User: The target is the anti-sigma factor antagonist from Phycisphaerae bacterium: MTKMLQVDEVGGVIEVGFLEKNILDESNIQQVGEELNAAVEGKPTPQLILDFGNVEHLSSAALGILITMNNRVKDVGGKMCLANIRPQIFEIFKITKLDRIFTVHETAKAAREDLN
The starting nanobody, numbered sequentially along its chain, is: QVQLAESGGGLVQAGGSLRLSCAASGRLSSFLQMGWFRQAPGKERDFVAGIIIVISETYYADSVKGRFTITRDNYKNTLYLQMDSLKPEDTAVYYCKGLRYDAYDGEVYDVWGQGTLVTVSS

Co-folded model of the target and the binder:
Amino acid sequence: MTKMLQVDEVGGVIEVGFLEKNILDESNIQQVGEELNAAVEGKPTPQLILDFGNVEHLSSAALGILITMNNRVKDVGGKMCLANIRPQIFEIFKITKLDRIFTVHETAKAAREDLN
Amino acid sequence: QVQLAESGGGLVQAGGSLRLSCAASGRLSSFLQMGWFRQAPGKERDFVAGIIIVISETYYADSVKGRFTITRDNYKNTLYLQMDSLKPEDTAVYYCKGLRYDAYDGEVYDVWGQGTLVTVSS
């Protein structure tokens, strides 16, 4: 199993980065979902930042996993923010109306400020 | 390249029903959106109904709201258009469209089916 995410907790916020530039195949997308679930395991109200700064290519198949995680976090009173999404990738968020569902910031710093 | 194939068109009396099928050669989840368009003789191709795949949000042209319904079968990779209370003005060639994203070049592009004819007689 290739590790897909770098997970760090700083000041009560879980910051998640992607170790791979290309999030394209189904096994890697499933692995991302498993690692996200593990990152929030045991947290009563997780505060989560997903930093897409290293992501150059994202399959539209990954969108479902992000929706599932967002709902899980929201259901327990936590919050999930997305940051550093490249403009070409962000277009698929707009096309699928996910820009209305996710909290998206240009930078991880802005995302952290929103969570505080 | 994912392909779309429509079926289920035919002749039906006004007030009747038909179900159109759009079979994809790949997974429906690979589309950002899918939908149905129609073209009556001498007219432009008009939007009928659409769906944002990942959130399952459907939307309809005003002329078909309450009469037409999109459904899907992810196992069969098929999108359906249930058409009820058909009227002669629904007579058209119906096309299935899928909107795809190429993650490498960042391009969004359309995939169209060949069309299926629906004729509604009085």
């Amino acid at each position: 199993m290739t590790k897909m995410l770098q997970v760090d907790e700083v000041g009560g916020v879980i910051e998640v980065g992607f170790l791979e530039k290309n999030i394209l195949d189904e096994s890697n997308i499933q692995q991302v979902g498993e690692e996200l679930n593990a990152a929030v395991e045991g947290k009563p109200t997780p505060q989560l930042i997903l930093d897409f700064g290293n992501v150059e290519h994202l399959s539209s198949a990954a969108l479902g996993i992000l929706i599932t995680m967002n709902n899980r976090v929201k259901d327990v009173g936590g919050k999930m923010c997305l940051a550093n999404i490249r403009p070409q990738i962000f277009e698929i968020f707009k096309i699928t109306k996910l820009d209305r569902i996710f909290t998206v910031h240009e930078t991880a710093k802005a995302a952290r400020e929103d969570l505080n | 390249q994912v392909q779309l194939a429509e079926s289920g068109g035919g002749l039906v009396q006004a007030g009747g029903s038909l179900r159109l099928s759009c079979a994809a050669s790949g997974r429906l989840s690979s589309f950002l959106q899918m939908g149905w368009f129609r073209q009556a003789p001498g007219k432009e191709r008009d939007f009928v109904a659409g769906i944002i795949i990942v959130i399952s949000e459907t939307y309809y042209a005003d002329s078909v709201k309450g009469r037409f319904t999109i459904t899907r079968d992810n196992y069969k990779n098929t999108l359906y258009l249930q058409m009820d209370s058909l009227k002669p003005e629904d007579t058209a060639v119906y096309y299935c469209k899928g909107l795809r994203y190429d993650a490498y070049d960042g391009e969004v592009y359309d995939v169209w089916g060949q069309g299926t004819l629906v004729t509604v007689s009085s």

Expert: All structures and binding effects discussed here are computed, not measured.

User: Tell me whether Y104R with G106L leaves the nanobody binding the target better or worse.

Expert: Better, by prediction. In CDR3, Arg104 lies against the target's Leu24, as tyrosine does, and adds a backbone hydrogen bond to target His57. The binder's Gly106 only grazes target Gln88, whereas leucine reaches both Gln88 and His57. Either change could be responsible, and both carry forward.

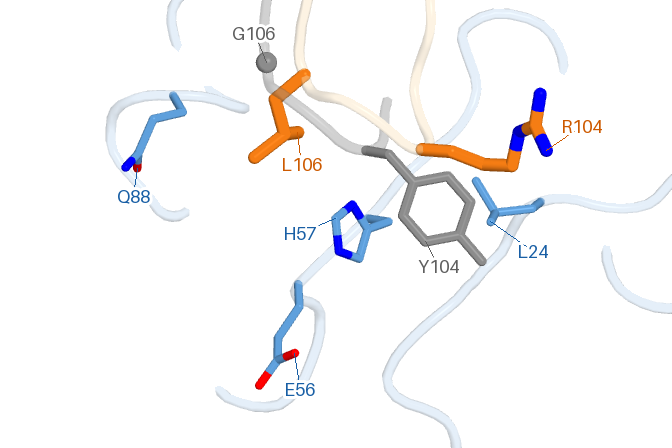
Y104R and G106L near target Leu24, His57 and Gln88, with old side chains gray, new ones orange and target residues blue. These views use one predicted model apiece and draw its polar contacts as dashes; the text follows the consensus of the predictions, so the two can differ.

User: How does Q33K fare against the best design so far?

Expert: It is predicted to fare better. Gln33 in CDR1 hydrogen-bonds to the backbone of target Ile95, while lysine rests against that residue instead. Its long hydrocarbon stem may suit this nonpolar neighbor. Lys33 is kept.

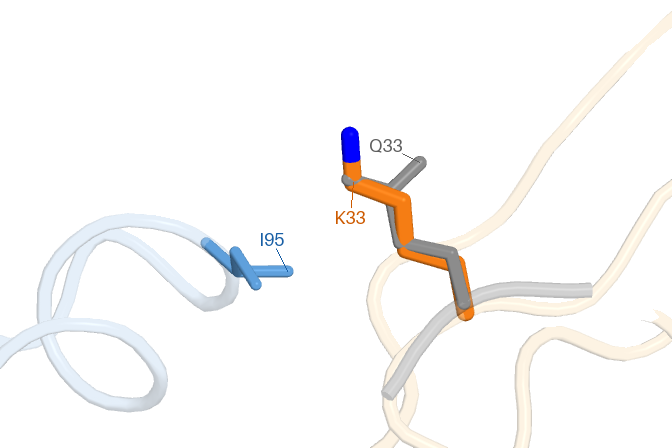
Q33K beside target Ile95.

User: Is V54I with R104Y an upgrade or a downgrade?

Expert: A predicted downgrade. Val54 in CDR2 nestles among the target's Leu63, Ile67, Thr96 and Leu98, and isoleucine loses Leu98. Tyr104 keeps the backbone bond to target His57 but loses Leu24, and the binder's Ser29 loses its backbone hydrogen bond to target Ser60. Neither change can be singled out, and both are dropped.

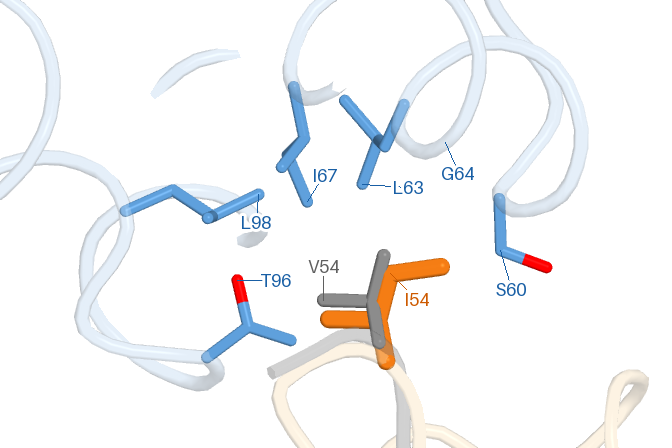
V54I among target Leu63, Ile67, Thr96 and Leu98.

User: With S29T and S30G, does the nanobody bind the target better or worse?

Expert: Neither; modelled binding looks about equal. In CDR1, Thr29 preserves the backbone bond to target Ser60 and adds contact with Ala61, while position 30 only brushes Ser60 before and after. Both serines stay.

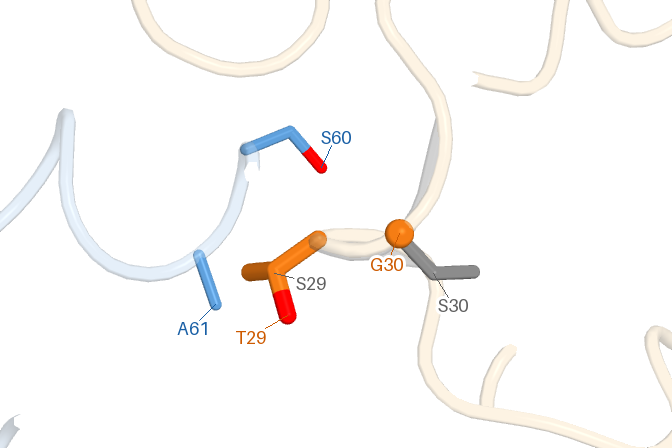
S29T and S30G beside target Ser60 and Ala61.

User: How does A103Q fare?

Expert: Far worse, in the prediction. Ala103 in CDR3 sits against target Ser59, and glutamine keeps that contact while also reaching Leu24. The contacts don't explain the drop, though a longer polar side chain may be costly to accommodate here. Alanine stays.

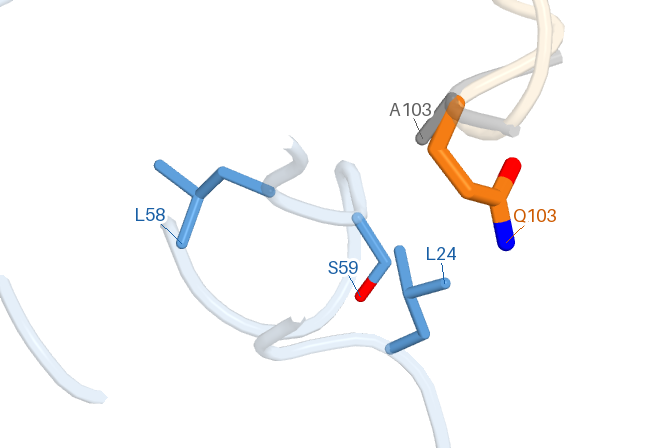
A103Q near target Leu24, Leu58 and Ser59.

User: Is the L32E variant an upgrade or a downgrade?

Expert: A large computed downgrade. Leu32 in CDR1 covers Ile92, Ile95 and Thr96 on a target helix. Glutamate gains a hydrogen bond to target Ser60 but gives up Thr96. The binder also loses Ser29's bond to Ser60 and Val54's contacts with target Leu63 and Leu98. A charge probably sits poorly on this largely nonpolar patch, and leucine remains.

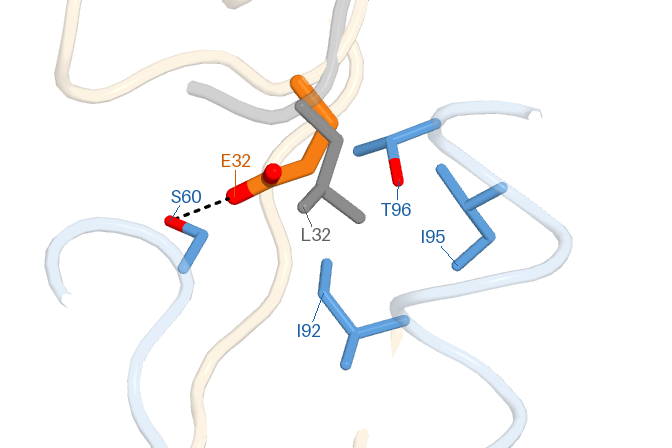
L32E with target Ser60, Ile92, Ile95 and Thr96.

User: Tell me whether the variant with S29Y and V54F binds better or worse.

Expert: Neither; predicted binding is about equal. Tyr29 loses the backbone bond to target Ser60. Phe54 holds on to target Leu63 and Ile67 but trades Thr96 and Leu98 for Ser60 and Gly64. The changes could each be neutral or could offset one another, and neither is kept.

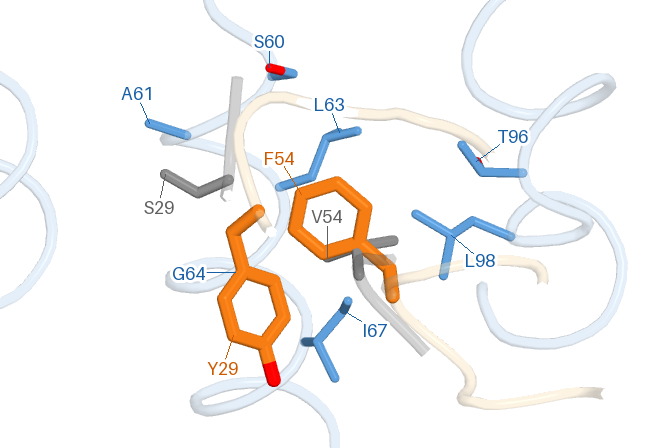
V54F and S29Y near target Ser60, Leu63, Gly64 and Ile67.

User: How does Y101R compare with the best design so far?

Expert: It is expected to fare far worse. Both side chains at this CDR3 position touch target Ile92, but with arginine, the binder's Val54 loses target Leu98 and its Leu106 loses target His57. Replacing tyrosine's hydroxyl-bearing ring with a flexible, charged chain may disturb how the nanobody sits. Tyrosine stays.

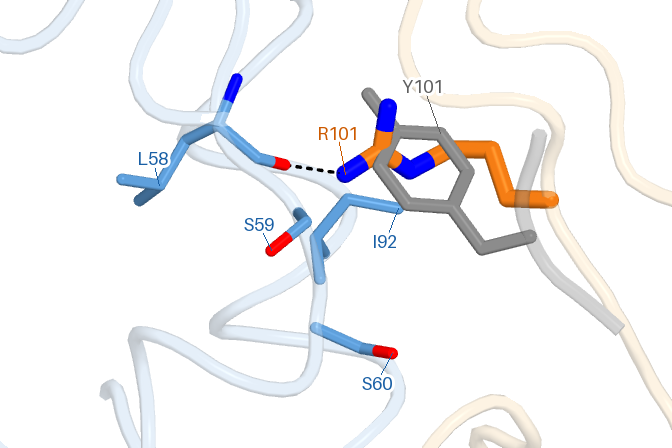
Y101R near target Leu58, Ser59, Ser60 and Ile92.

User: Is S29T with L32V an upgrade or a downgrade?

Expert: A large downgrade, as modelled. Thr29 keeps the backbone bond to target Ser60, and Val32 still meets target Ile92, Ile95 and Thr96, although the binder's Val54 loses target Leu98. Since S29T is tolerated alongside S30G, the shorter side chain at 32 is a plausible cause, but no variant isolates it. Both changes are discarded.

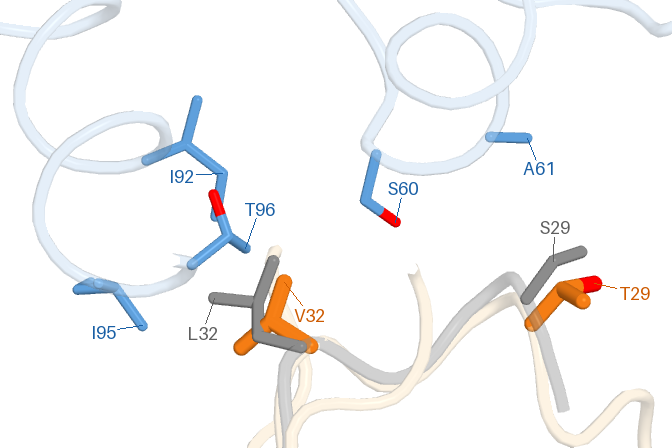
L32V and S29T with target Ser60, Ile92, Ile95 and Thr96.

User: Does the I55H variant bind the target better or worse than the best design so far?

Expert: Neither; the predictions are about level. Ile55 in CDR2 only skims the target around Ile67 and Leu98. Histidine settles against both and hydrogen-bonds to the backbone of target Thr96, but the binder's neighboring Val54 loses its own contacts with Thr96 and Leu98. The gains and losses may cancel, and Ile55 stays.

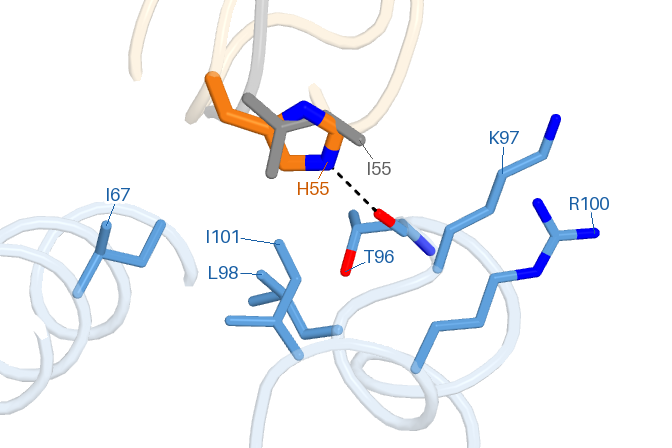
I55H near target Ile67, Thr96, Lys97 and Leu98.

User: Briefly, how does L106I fare?

Expert: About equally, by prediction. Isoleucine meets target His57 and Gln88 just as leucine does, suggesting that the branching of this nonpolar side chain matters little. Leu106 is retained.

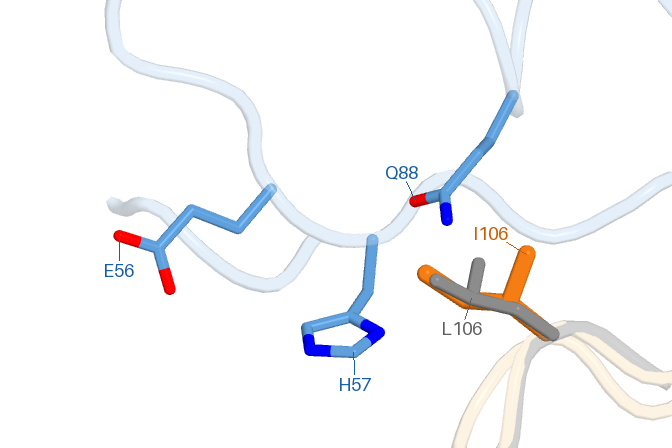
L106I beside target Glu56, His57 and Gln88.

User: For binding, is V54R an upgrade or a downgrade?

Expert: A large predicted downgrade. Valine occupies the mostly hydrophobic patch of target Leu63, Ile67, Thr96 and Leu98. With arginine, the nanobody cannot be placed reliably, so its contacts are unknown. A long, charged side chain is probably a poor match for that surface. Val54 stays.

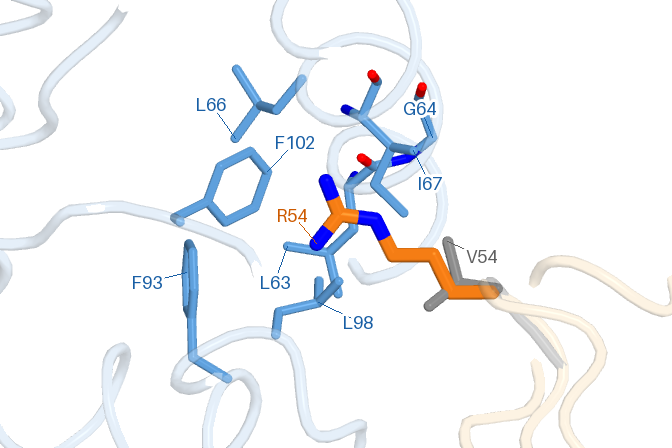
V54R laid onto the earlier design's pose, near target Leu63, Ile67 and Leu98.

User: Tell me whether the R104S variant binds better or worse.

Expert: Neither; computed binding is about the same. Serine gives up arginine's contact with target Leu24 but keeps the backbone hydrogen bond to His57. This suggests that neither the positive charge nor the Leu24 contact is essential. Arg104 remains.

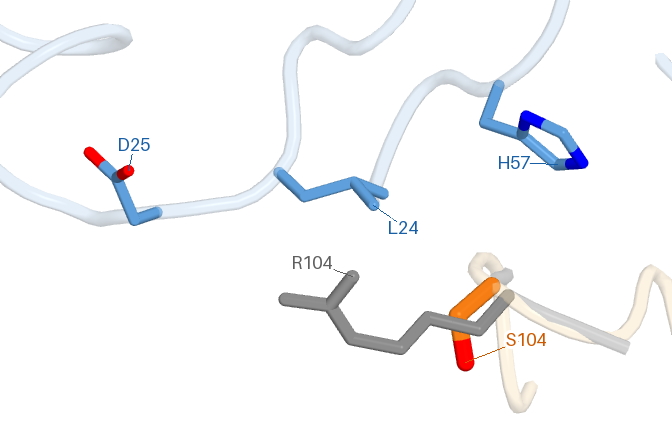
R104S near target Leu24, Asp25 and His57.

User: How does the R100Y variant fare?

Expert: It is predicted to fare better. Neither arginine nor tyrosine at this CDR3 position touches the target consistently, so contacts don't explain the gain. An indirect effect on the loop's shape or charge is possible. Tyr100 joins the best design so far.

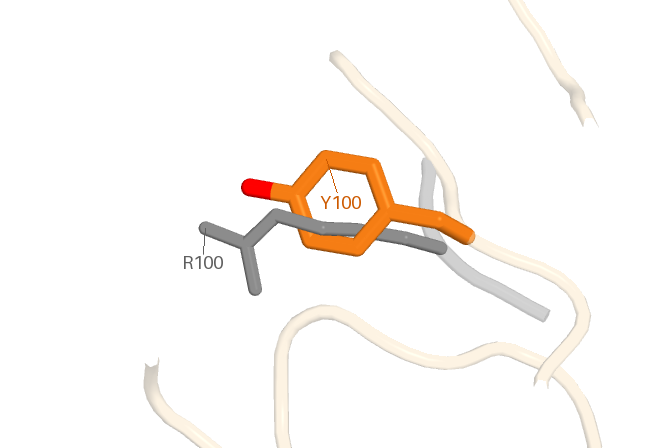
R100Y, with no target residue close enough to be drawn.

User: Is L106S an upgrade or a downgrade?

Expert: A downgrade in the prediction. The binder's Leu106 leans on target His57, and serine hydrogen-bonds to it instead. The binder's Tyr101 gains a hydrogen bond to the backbone of target Leu58, while its Arg104 loses the backbone bond to His57. Nonpolar bulk seems to serve better here than a small polar group, and leucine stays.

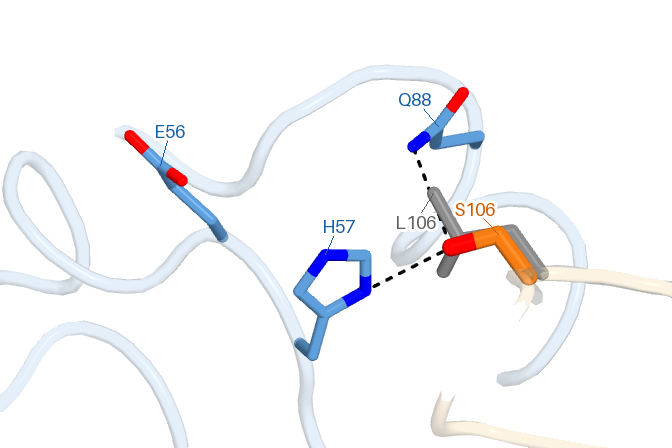
L106S beside target Glu56, His57 and Gln88.

User: Tell me whether Y101F leaves the nanobody binding the target better or worse.

Expert: Far worse, as modelled. Phenylalanine lies against target Ile92 just as tyrosine does, so the contacts leave this unexplained. The missing hydroxyl is the only chemical difference, and Tyr101's bond to target Leu58 in the L106S variant hints at a polar role for it. Tyrosine is kept.

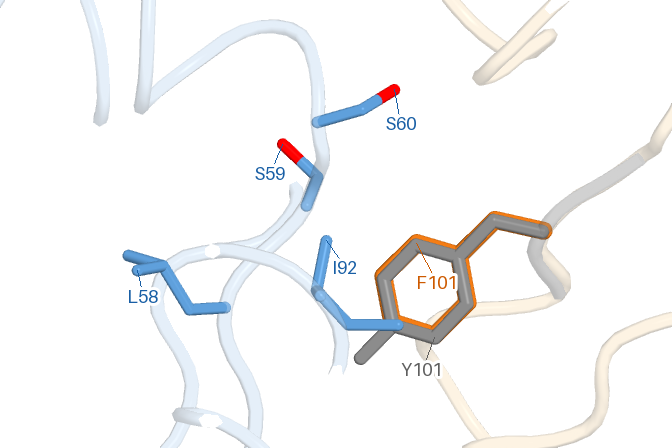
Y101F near target Leu58, Ser59, Ser60 and Ile92.

User: How does R27K with I52V fare?

Expert: It is expected to fare worse. Arg27 in CDR1 forms a salt bridge with target Glu26, whereas lysine finds no lasting contact despite having the same charge. Ile52 in CDR2 spans target Thr96 and Lys97, while valine reaches only Thr96. Shorter reach at either position could be the cause, and neither change is kept.

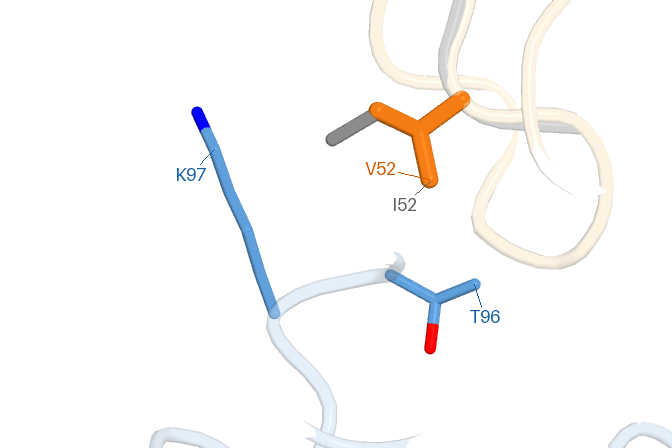
I52V beside target Thr96 and Lys97.

User: Which design comes out best overall?

Expert: The one carrying Q33K, R100Y, Y104R and G106L: QVQLAESGGGLVQAGGSLRLSCAASGRLSSFLKMGWFRQAPGKERDFVAGIIIVISETYYADSVKGRFTITRDNYKNTLYLQMDSLKPEDTAVYYCKGLYYDARDLEVYDVWGQGTLVTVSS

It is predicted to bind far better than the starting nanobody, and its interface is modelled with confidence.

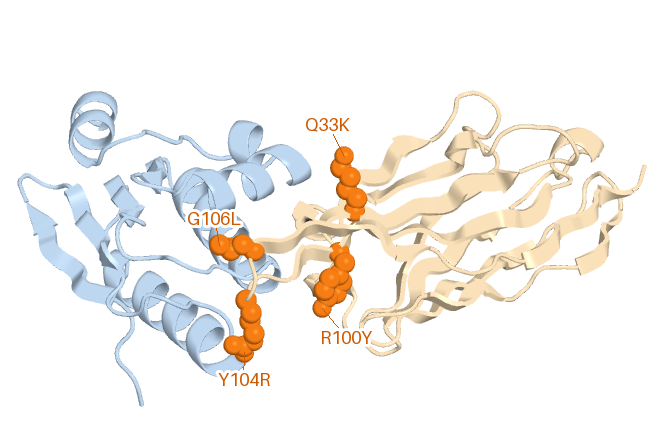
The whole final complex, with the target pale blue, the binder pale orange and side chains that differ from the start as orange spheres.

User: What does this target want from a binder?

Expert: The predictions favor nonpolar side chains against the target's helices: binder Leu32 on Ile92, Ile95 and Thr96, and binder Val54 on Leu63, Ile67, Thr96 and Leu98. Alongside them, Lys33 meets target Ile95 and Ile52 meets target Thr96 and Lys97. The best design also has salt bridges from Arg27 to target Glu26 and from Glu57 to target Lys97, though neither is tested alone.

In CDR3, the predictions favor Tyr101, hydroxyl included, against target Ile92, a small alanine at 103 against target Ser59, and leucine or isoleucine at 106 against target His57. Position 104 makes its backbone bond with either arginine or serine, and tyrosine is preferred to arginine at 100 despite making no lasting contact.

They disfavor glutamate at 32, arginine at 54, arginine or phenylalanine at 101, glutamine at 103 and serine at 106. Shortening Leu32, Ile52 or Arg27 also looks risky, though that evidence comes only from paired changes.